The starting design is an antibody Fv that sits against the strands and adjoining loops of primosomal replication protein N from Betaproteobacteria.

Starting design: VH: EVQLLESGGGLVQPGGSLRLSCAASGFTVDEYKMSWVRQAPGKGLEWVSSIYGFDGAIYYADSVKGRFTISRDNSKNTLYLQMNSLRAEDTAVYYCARLLYILYRRPGDQPVWGQGTTVTVSS VL: QAVLTQPASLSASPGASASLTCTLRSGINVGGYKIYWYQQKPGSPPQYLLRYMTDLVKQQGSGVPSRFSGSKDASANAGILLISGLQSEDEADYYCMIDYGDDSVFGGGTKLTVL

Target: MTPDADAAAERTSGTGGSNRVRLAGRLIERDALRQTPAGIDVIAFRVLHESQAMEAGGQREVRAEVDAVAFEGQARLLAGCGLDTALAVEGFLCARSRRSKRLVLHVTKLEFSEGD

In silico complex, binder last:
């Protein structure tokens, strides 16, 4: 994926600046592959991130479970992917719906890793 | 408290129509996966239709496709099933269910079933 | 070919364990699916028991005793509902369910008799 594609996706959000998240973790849960009303493949999944980080001069454990959605070819790849697969996802955060404050990561870039 | 209450069942002749309602409380229907599931007398559970909160996608079992229509009214927090061209094999208890989908799962969320409403299709 | 197959009936003694199976059709790998379990007593709607994907991704239903548990048997391509310490009130119909493509799919149900 090129930087221009990522910037174009973020520009639809208006004057709020960039909205880009990259997260590495493991695939811990997914739903079945299905289609949107427009016939586009879609899959919902959950990524577990665990790491160590420096914050305010101290090291802390970081653990995050992030809800994500992927479309088209990336959705089909995730549908065939085993649980606990190491992966990195990149995309933008969006509200689950206009009435919800819960966030979903809309994946635009997906990478798998092995031997981690 | 999460609750689902079905209504609108009854006796109808083959070829007739009936509209089921499912009033929801304790959550908003447009933020969840809502489904109709039926059970014919002495038989198992059969999924009928679902509507997703995320993208509004609607799905039907092959046995009802073209005859049944699922919908919701968010202002009344109510799910509907319009049943047309009814057949004897549609005779069943119809349950409204809130089923799970990752995008709508909060801590503690679980599937919830209504009490059911009975539809009898006979001459 | 049914997507999910459950034995029609199963009997077990009070205090024993019952292992209820939910076998996926050949070509559908149980490892990729969350298995939902429901209990239904005569004249009542189904009641949610639990869901199981992995030991790290599972949920016990509210108020469901810990003697109910879920697992998978990969060699049998099946989800498993284990009920230990069987009690007379466990006599019921038990259904498994998965989301498969656009559909929610139920097994045919197992009638558990406690004798």
């Amino acid at each position: 994926m090129t930087p221009d594609a990522d910037a174009a996706a973020e520009r639809t959000s208006g004057t709020g600046g960039s909205n880009r998240v990259r997260l590495a973790g493991r695939l811990i849960e997914r739903d079945a592959l299905r289609q949107t009303p427009a016939g586009i493949d879609v899959i919902a999944f959950r990524v577990l991130h665990e790491s160590q980080a420096m914050e305010a001069g101290g090291q802390r454990e970081v653990r995050a479970e992030v809800d994500a959605v992927a479309f088209e070819g990336q959705a089909r790849l995730l549908a065939g992917c085993g649980l606990d697969t190491a992966l990195a996802v990149e995309g933008f955060l969006c509200a689950r719906s206009r009435r919800s404050k819960r966030l979903v990561l809309h994946v635009t870039k997906l990478e798998f890793s092995e031997g981690d | 408290e999460v609750q689902l209450l079905e209504s609108g069942g009854g006796l109808v002749q083959p070829g007739g129509s009936l509209r089921l309602s499912c009033a929801a409380s304790g959550f908003t229907v447009d933020e969840y996966k809502m489904s109709w599931v039926r059970q014919a007398p002495g038989k198992g559970l059969e999924w009928v239709s679902s509507i997703y909160g995320f993208d509004g996608a609607i799905y039907y079992a092959d046995s009802v496709k073209g005859r049944f229509t699922i919908s919701r009214d968010n202002s009344k927090n109510t799910l509907y099933l319009q049943m047309n061209s009814l057949r004897a094999e549609d005779t069943a208890v119809y349950y409204c269910a809130r089923l799970l989908y990752i995008l709508y799962r909060r801590p503690g969320d679980q599937p919830v079933w209504g009490q059911g409403t009975t539809v009898t299709v006979s001459s | 070919q049914a997507v999910l197959t459950q034995p029609a009936s199963l009997s077990a003694s009070p205090g024993a364990s019952a292992s209820l199976t939910c076998t996926l059709r050949s070509g559908i790998n149980v490892g990729g699916y969350k298995i939902y379990w429901y209990q239904q007593k005569p004249g009542s709607p189904p009641q949610y028991l639990l869901r199981y994907m992995t030991d790290l991704v599972k949920q016990q239903g509210s108020g469901v005793p810990s003697r109910f548990s879920g697992s998978k048997d990969a060699s049998a391509n099946a989800g498993i509902l284990l009920i230990s310490g069987l009690q007379s009130e466990d006599e019921a119909d038990y259904y498994c369910m998965i989301d498969y493509g656009d559909d929610s799919v139920f097994g045919g149900g197992t009638k558990l008799t406690v004798l």

Nothing here is measured: the structures and all effects on binding are a model's predictions. Numbering runs sequentially along each chain. Binder residues carry the prefix VH or VL, and residues without one belong to the target.

In CDR-H3, VH I102 and VH L103 lie on the strands around A44. CDR-H2 gathers around R34 and P37, CDR-H1 reaches R99, and VL meets the patch around E29.

Problem: What does Y to N at position 59 of VH do?

Solution: The design ranks lower, so the start remains the template, the best design so far. The tyrosine hydrogen-bonds to R34 and the backbone of Q35. Asparagine may be too short to reach them, though the model cannot place this variant reliably.

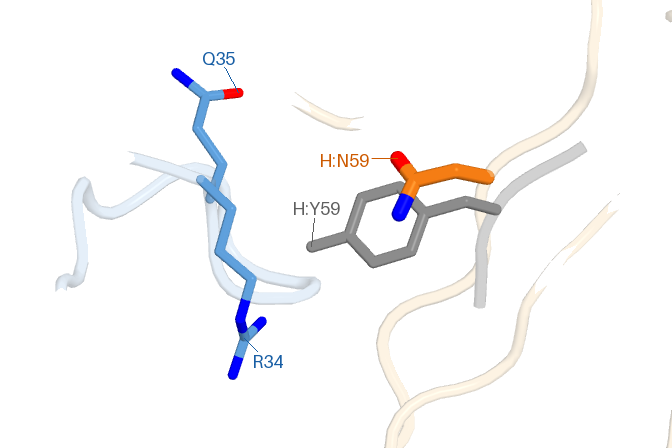
Y to N at VH position 59 beside target R34 and Q35, with the old side chain gray, the new one orange and target residues blue. Only one of the repeated predictions is pictured each time, with dashes for its possible hydrogen bonds; the text counts only contacts that most of the models share.

Problem: How does Y to W at position 104 of VH fare?

Solution: It is predicted to be tolerated, without gain, and the template stays. This CDR-H3 tyrosine only grazes R96, and tryptophan merely brushes R96 and R102. The larger ring seems to find little more to hold.

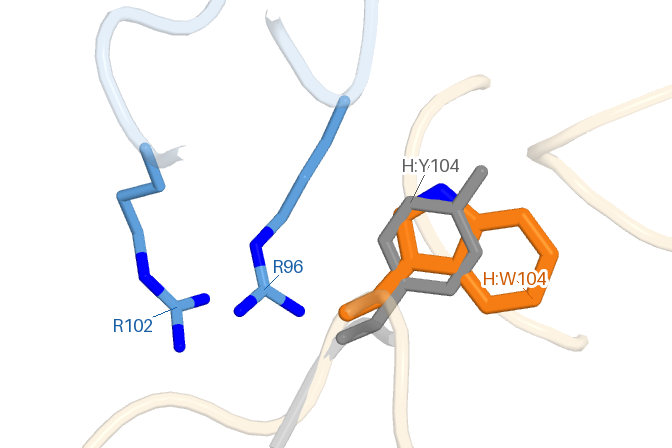
Y to W at VH position 104, with target R96 and R102.

Problem: What follows from R to K at position 106 of VH together with D to R at position 99 of VL?

Solution: Predicted affinity decreases sharply, and neither is kept. VH R106 rests against the like-charged R102, while VL D99 skims A32. The variant has no dependable modelled arrangement. Added positive charge may suit this arginine-rich surface poorly, but neither substitution can be blamed alone.

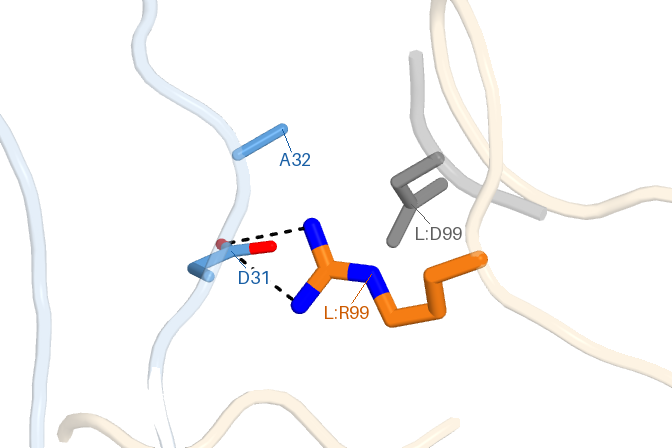
D to R at VL position 99, with target D31 and A32.

Problem: What is the effect of M to L at position 53 of VL?

Solution: The design is predicted to bind far better and becomes the template. Methionine in this CDR-L2 position lies against L83. Leucine keeps that contact and also meets E29, while elsewhere VH E31 settles against S97. The branched, less flexible side chain probably fits this patch more snugly.

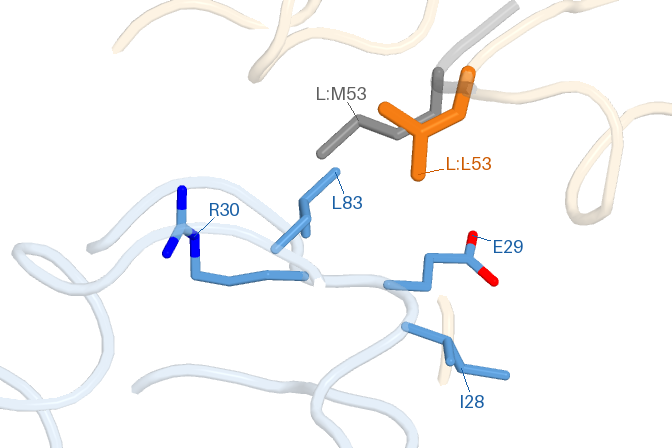
M to L at VL position 53, with target I28, E29, R30 and L83.

Problem: Where does L to W at position 103 of VH rank?

Solution: It ranks far lower, so leucine stays. Leucine nestles against A44, V69 and V104. Tryptophan keeps the backbone hydrogen bond to R96 but trades V69 for the charged D67 and R96, and VH I102 loses its contact with D67. The ring appears too bulky for this small hydrophobic site.

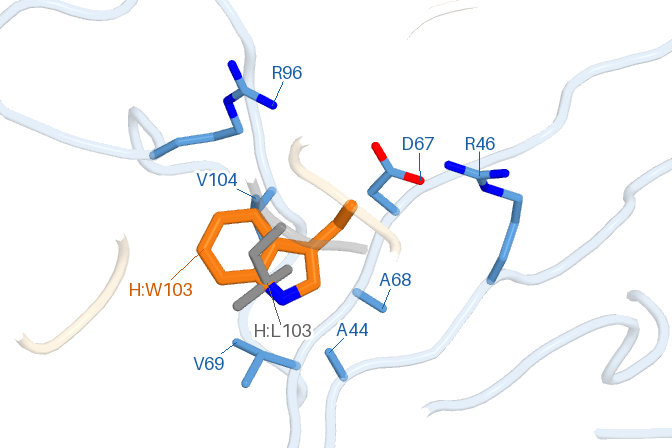
L to W at VH position 103, with target residues including A44, D67, V69, R96 and V104.

Problem: What happens with E to N at position 31 and D to N at position 55, both in VH?

Solution: By the model, this design is much less likely to bind, and it is set aside. In the template, VH E31 hydrogen-bonds to S97 and leans on R99, while VH D55 forms a salt bridge with R34. The variant yields no trustworthy structure. Removing acids near arginines is a plausible cause, though their shares cannot be separated.

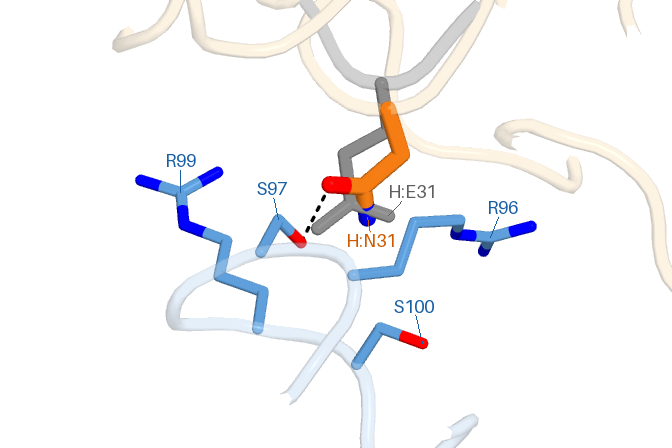
E to N at VH position 31, with target R96, S97, R99 and S100.

Problem: How about E to D at position 31 with R to D at position 106, both in VH?

Solution: The ranking hardly moves, and the template is unchanged. VH D31 keeps the hydrogen bond to S97 and forms a salt bridge with R99, and VH D106 pairs with R96 and R102. These contacts look favorable and do not explain the lack of gain.

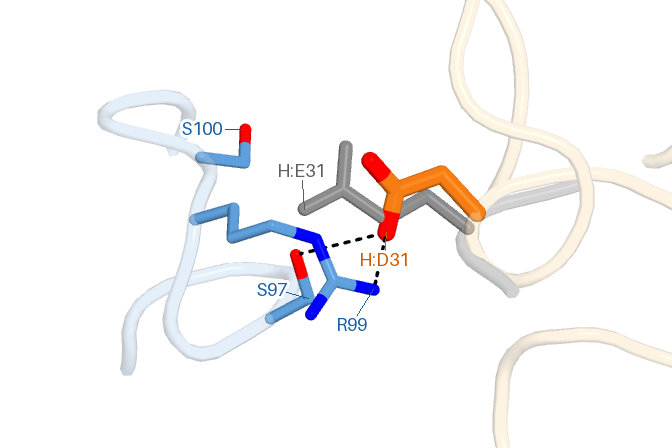
E to D at VH position 31, with target S97, R99 and S100.

Problem: What comes of D to W at position 55 of VH?

Solution: The substitution is predicted to be damaging and is dropped. Aspartate pairs with R34 and rests on P37, whereas tryptophan finds no lasting partner. New packing elsewhere, including VH Y101 against R34, apparently cannot make up for the loss.

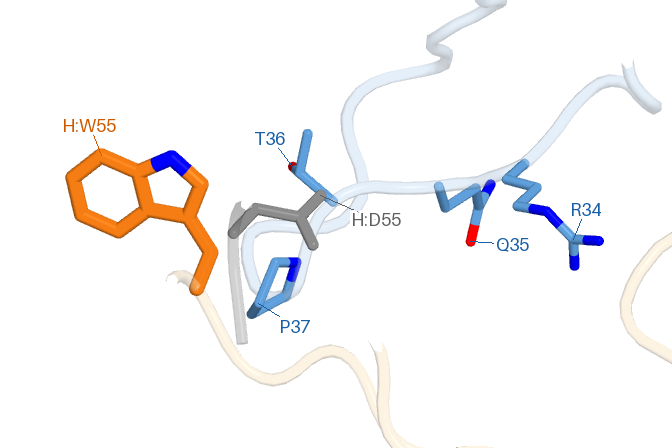
D to W at VH position 55, with target R34, Q35, T36 and P37.

Problem: Does D to N at position 30 of VH change the prediction?

Solution: Predicted affinity stays about level, and the template keeps aspartate. The salt bridge to R99 disappears and VH E31 lets go of S97, while VH F54 gains S97 and VH Y101 packs against R34. Either the bridge contributes little or the new packing offsets its loss.

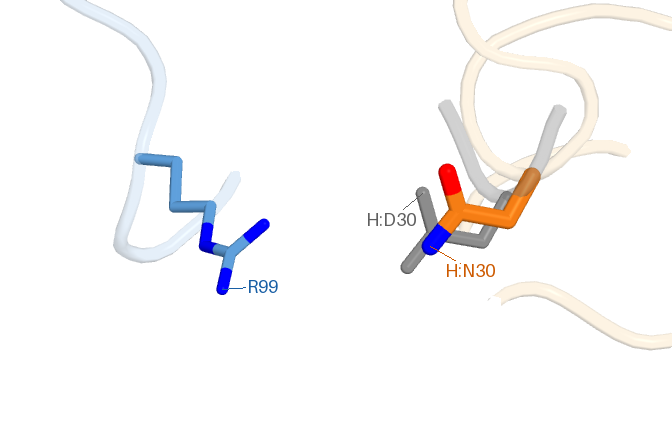
D to N at VH position 30, with target R99.

Problem: What results from Y to S at position 101 plus P to E at position 107, both in VH?

Solution: The design ranks higher, and both substitutions enter the template. Tyrosine lies against the target's D31 and A44 and hydrogen-bonds to R34, whereas serine scarcely reaches D31. Proline only skirts R102, but glutamate makes a salt bridge with R46. VH F54 also gains R96 and S97 as VH E31 leaves S97. The new bridge may outweigh the lost ring, but neither substitution is tested alone.

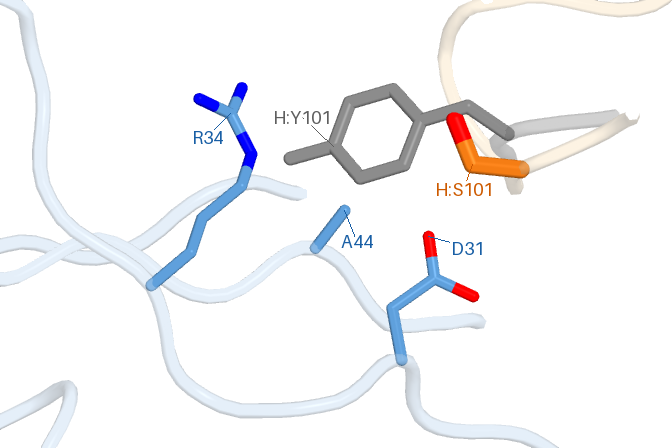
Y to S at VH position 101, with target D31, R34 and A44.

Problem: How does the template respond to Y to N at position 52 and I to N at position 102, both in VH?

Solution: The design is predicted to bind far worse, and both are discarded. VH Y52 lies against R34, which asparagine hardly reaches. VH I102 fits among E29, R30, D31, A44, F45 and D67, with a backbone hydrogen bond to D31, while its replacement only grazes R46. VH Y59 also loses its bond to R34. Lost packing probably matters, though the cost cannot be divided between the positions.

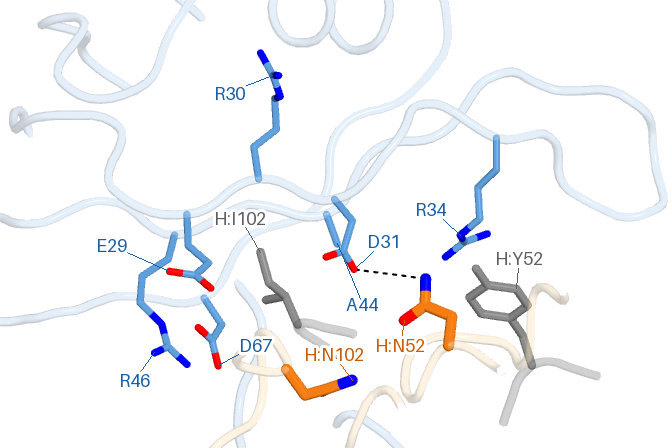
I to N at VH position 102 and Y to N at VH position 52, with target residues including E29, D31, R34, A44 and R46.

Problem: What does G to F at position 56 of VH bring?

Solution: It ranks about level with the template and is not adopted. Glycine and phenylalanine alike make only glancing contact with P37, so the ring seems to add no useful surface.

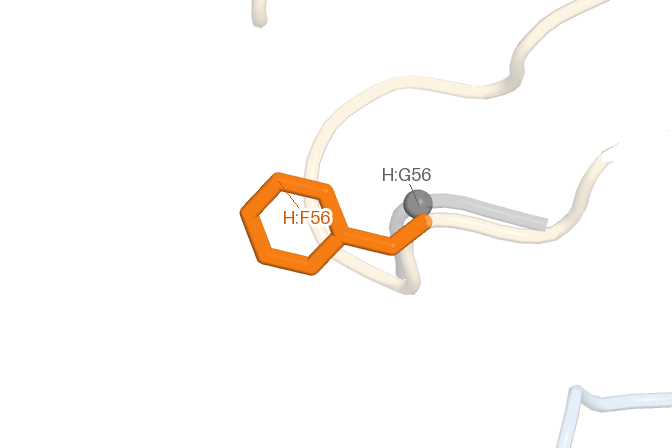
G to F at VH position 56, with no target residue close enough to be drawn.

Problem: How does Y to D at position 104 of VH fare?

Solution: Predicted affinity increases, making this the template. Tyrosine only brushes R34 and R96, but aspartate forms a salt bridge with R96. VH I102 and VH L103 also gain backbone hydrogen bonds to R102, although VH F54 leaves S97. Since tryptophan here makes little difference on an earlier template, negative charge seems more useful than ring size.

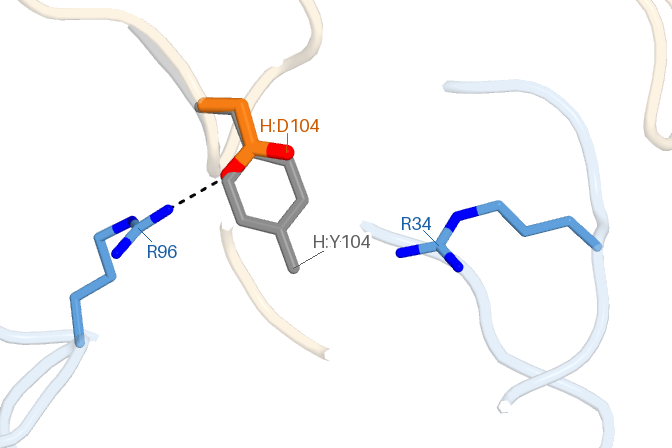
Y to D at VH position 104, with target R34 and R96.

Problem: What about D to T at position 30 with S to G at position 101, both in VH?

Solution: The pair is predicted to be tolerated, with no advantage, so the template stands. Threonine gives up the bridge to R99, and glycine, like serine, scarcely meets the target's D31. VH E31 gains bonds to R96 and S97, perhaps compensating, while VH L103 loses its bond to R102.

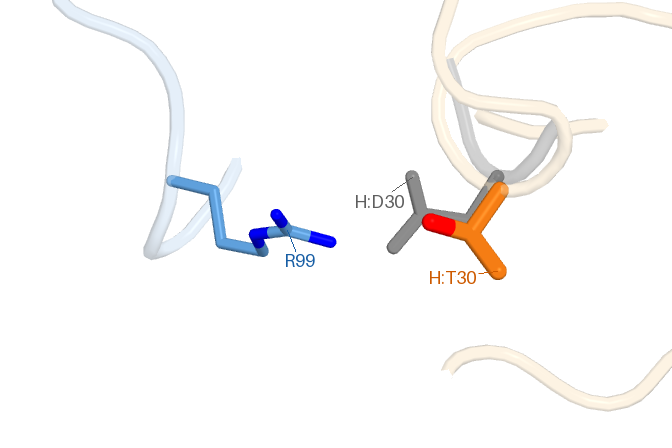
D to T at VH position 30, with target R99.

Problem: Where does D to E at position 103 of VL rank?

Solution: It ranks about the same and is not carried forward. Neither acid at this CDR-L3 position stays in contact with the target, which probably explains why the extra length matters so little.

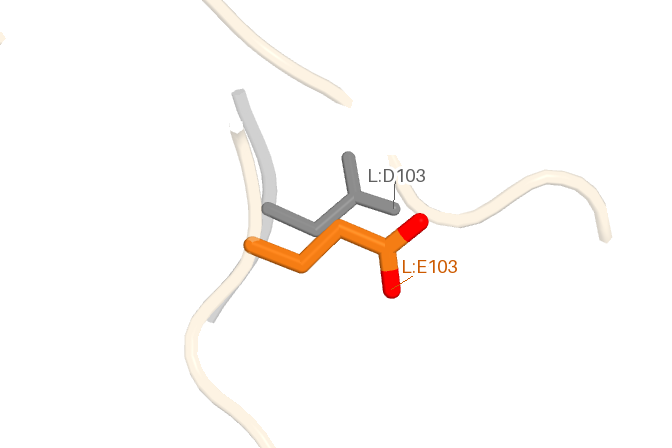
D to E at VL position 103, with no target residue near enough to be shown.

The best design overall ranks far higher than the start and differs from it by VL L53, VH S101, VH D104 and VH E107.

Final design: VH: EVQLLESGGGLVQPGGSLRLSCAASGFTVDEYKMSWVRQAPGKGLEWVSSIYGFDGAIYYADSVKGRFTISRDNSKNTLYLQMNSLRAEDTAVYYCARLLSILDRREGDQPVWGQGTTVTVSS VL: QAVLTQPASLSASPGASASLTCTLRSGINVGGYKIYWYQQKPGSPPQYLLRYLTDLVKQQGSGVPSRFSGSKDASANAGILLISGLQSEDEADYYCMIDYGDDSVFGGGTKLTVL

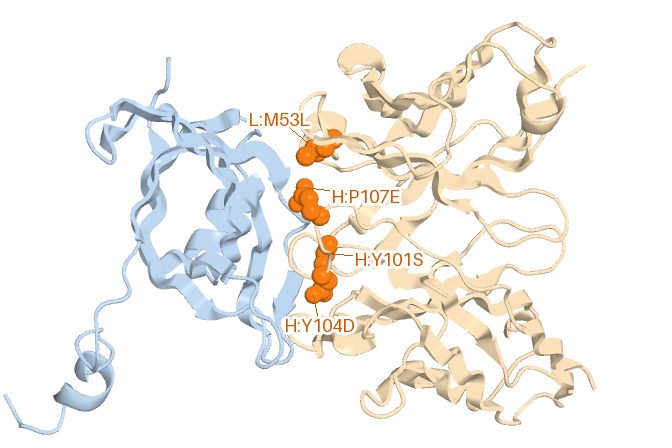
The whole final complex, with the target pale blue, the binder pale orange and side chains that differ from the start as orange spheres.

The predictions favor a binder with an aliphatic center and well-placed acids around it. VH I102 and VH L103 cover the strands around A44, and VL position 53 favors leucine over methionine against E29 and L83. Acids face the target's arginines: VH D55 meets R34, VH D104 meets R96, and VH E107, tested only alongside VH S101, meets R46. VH Y52 and VH Y59 supply tyrosines beside R34, while the basic VL K34 and VH R105 pair with E29.

VH positions 30, 56 and 101 and VL position 103 appear permissive, and an extra salt bridge does not always raise predicted affinity. The model disfavors tryptophan at VH position 55 or 103 and asparagine at VH position 59. On the weaker evidence of paired substitutions, it also argues against asparagine at VH positions 52 and 102, neutralizing VH E31 and VH D55 together, and adding positive charge at VL position 99.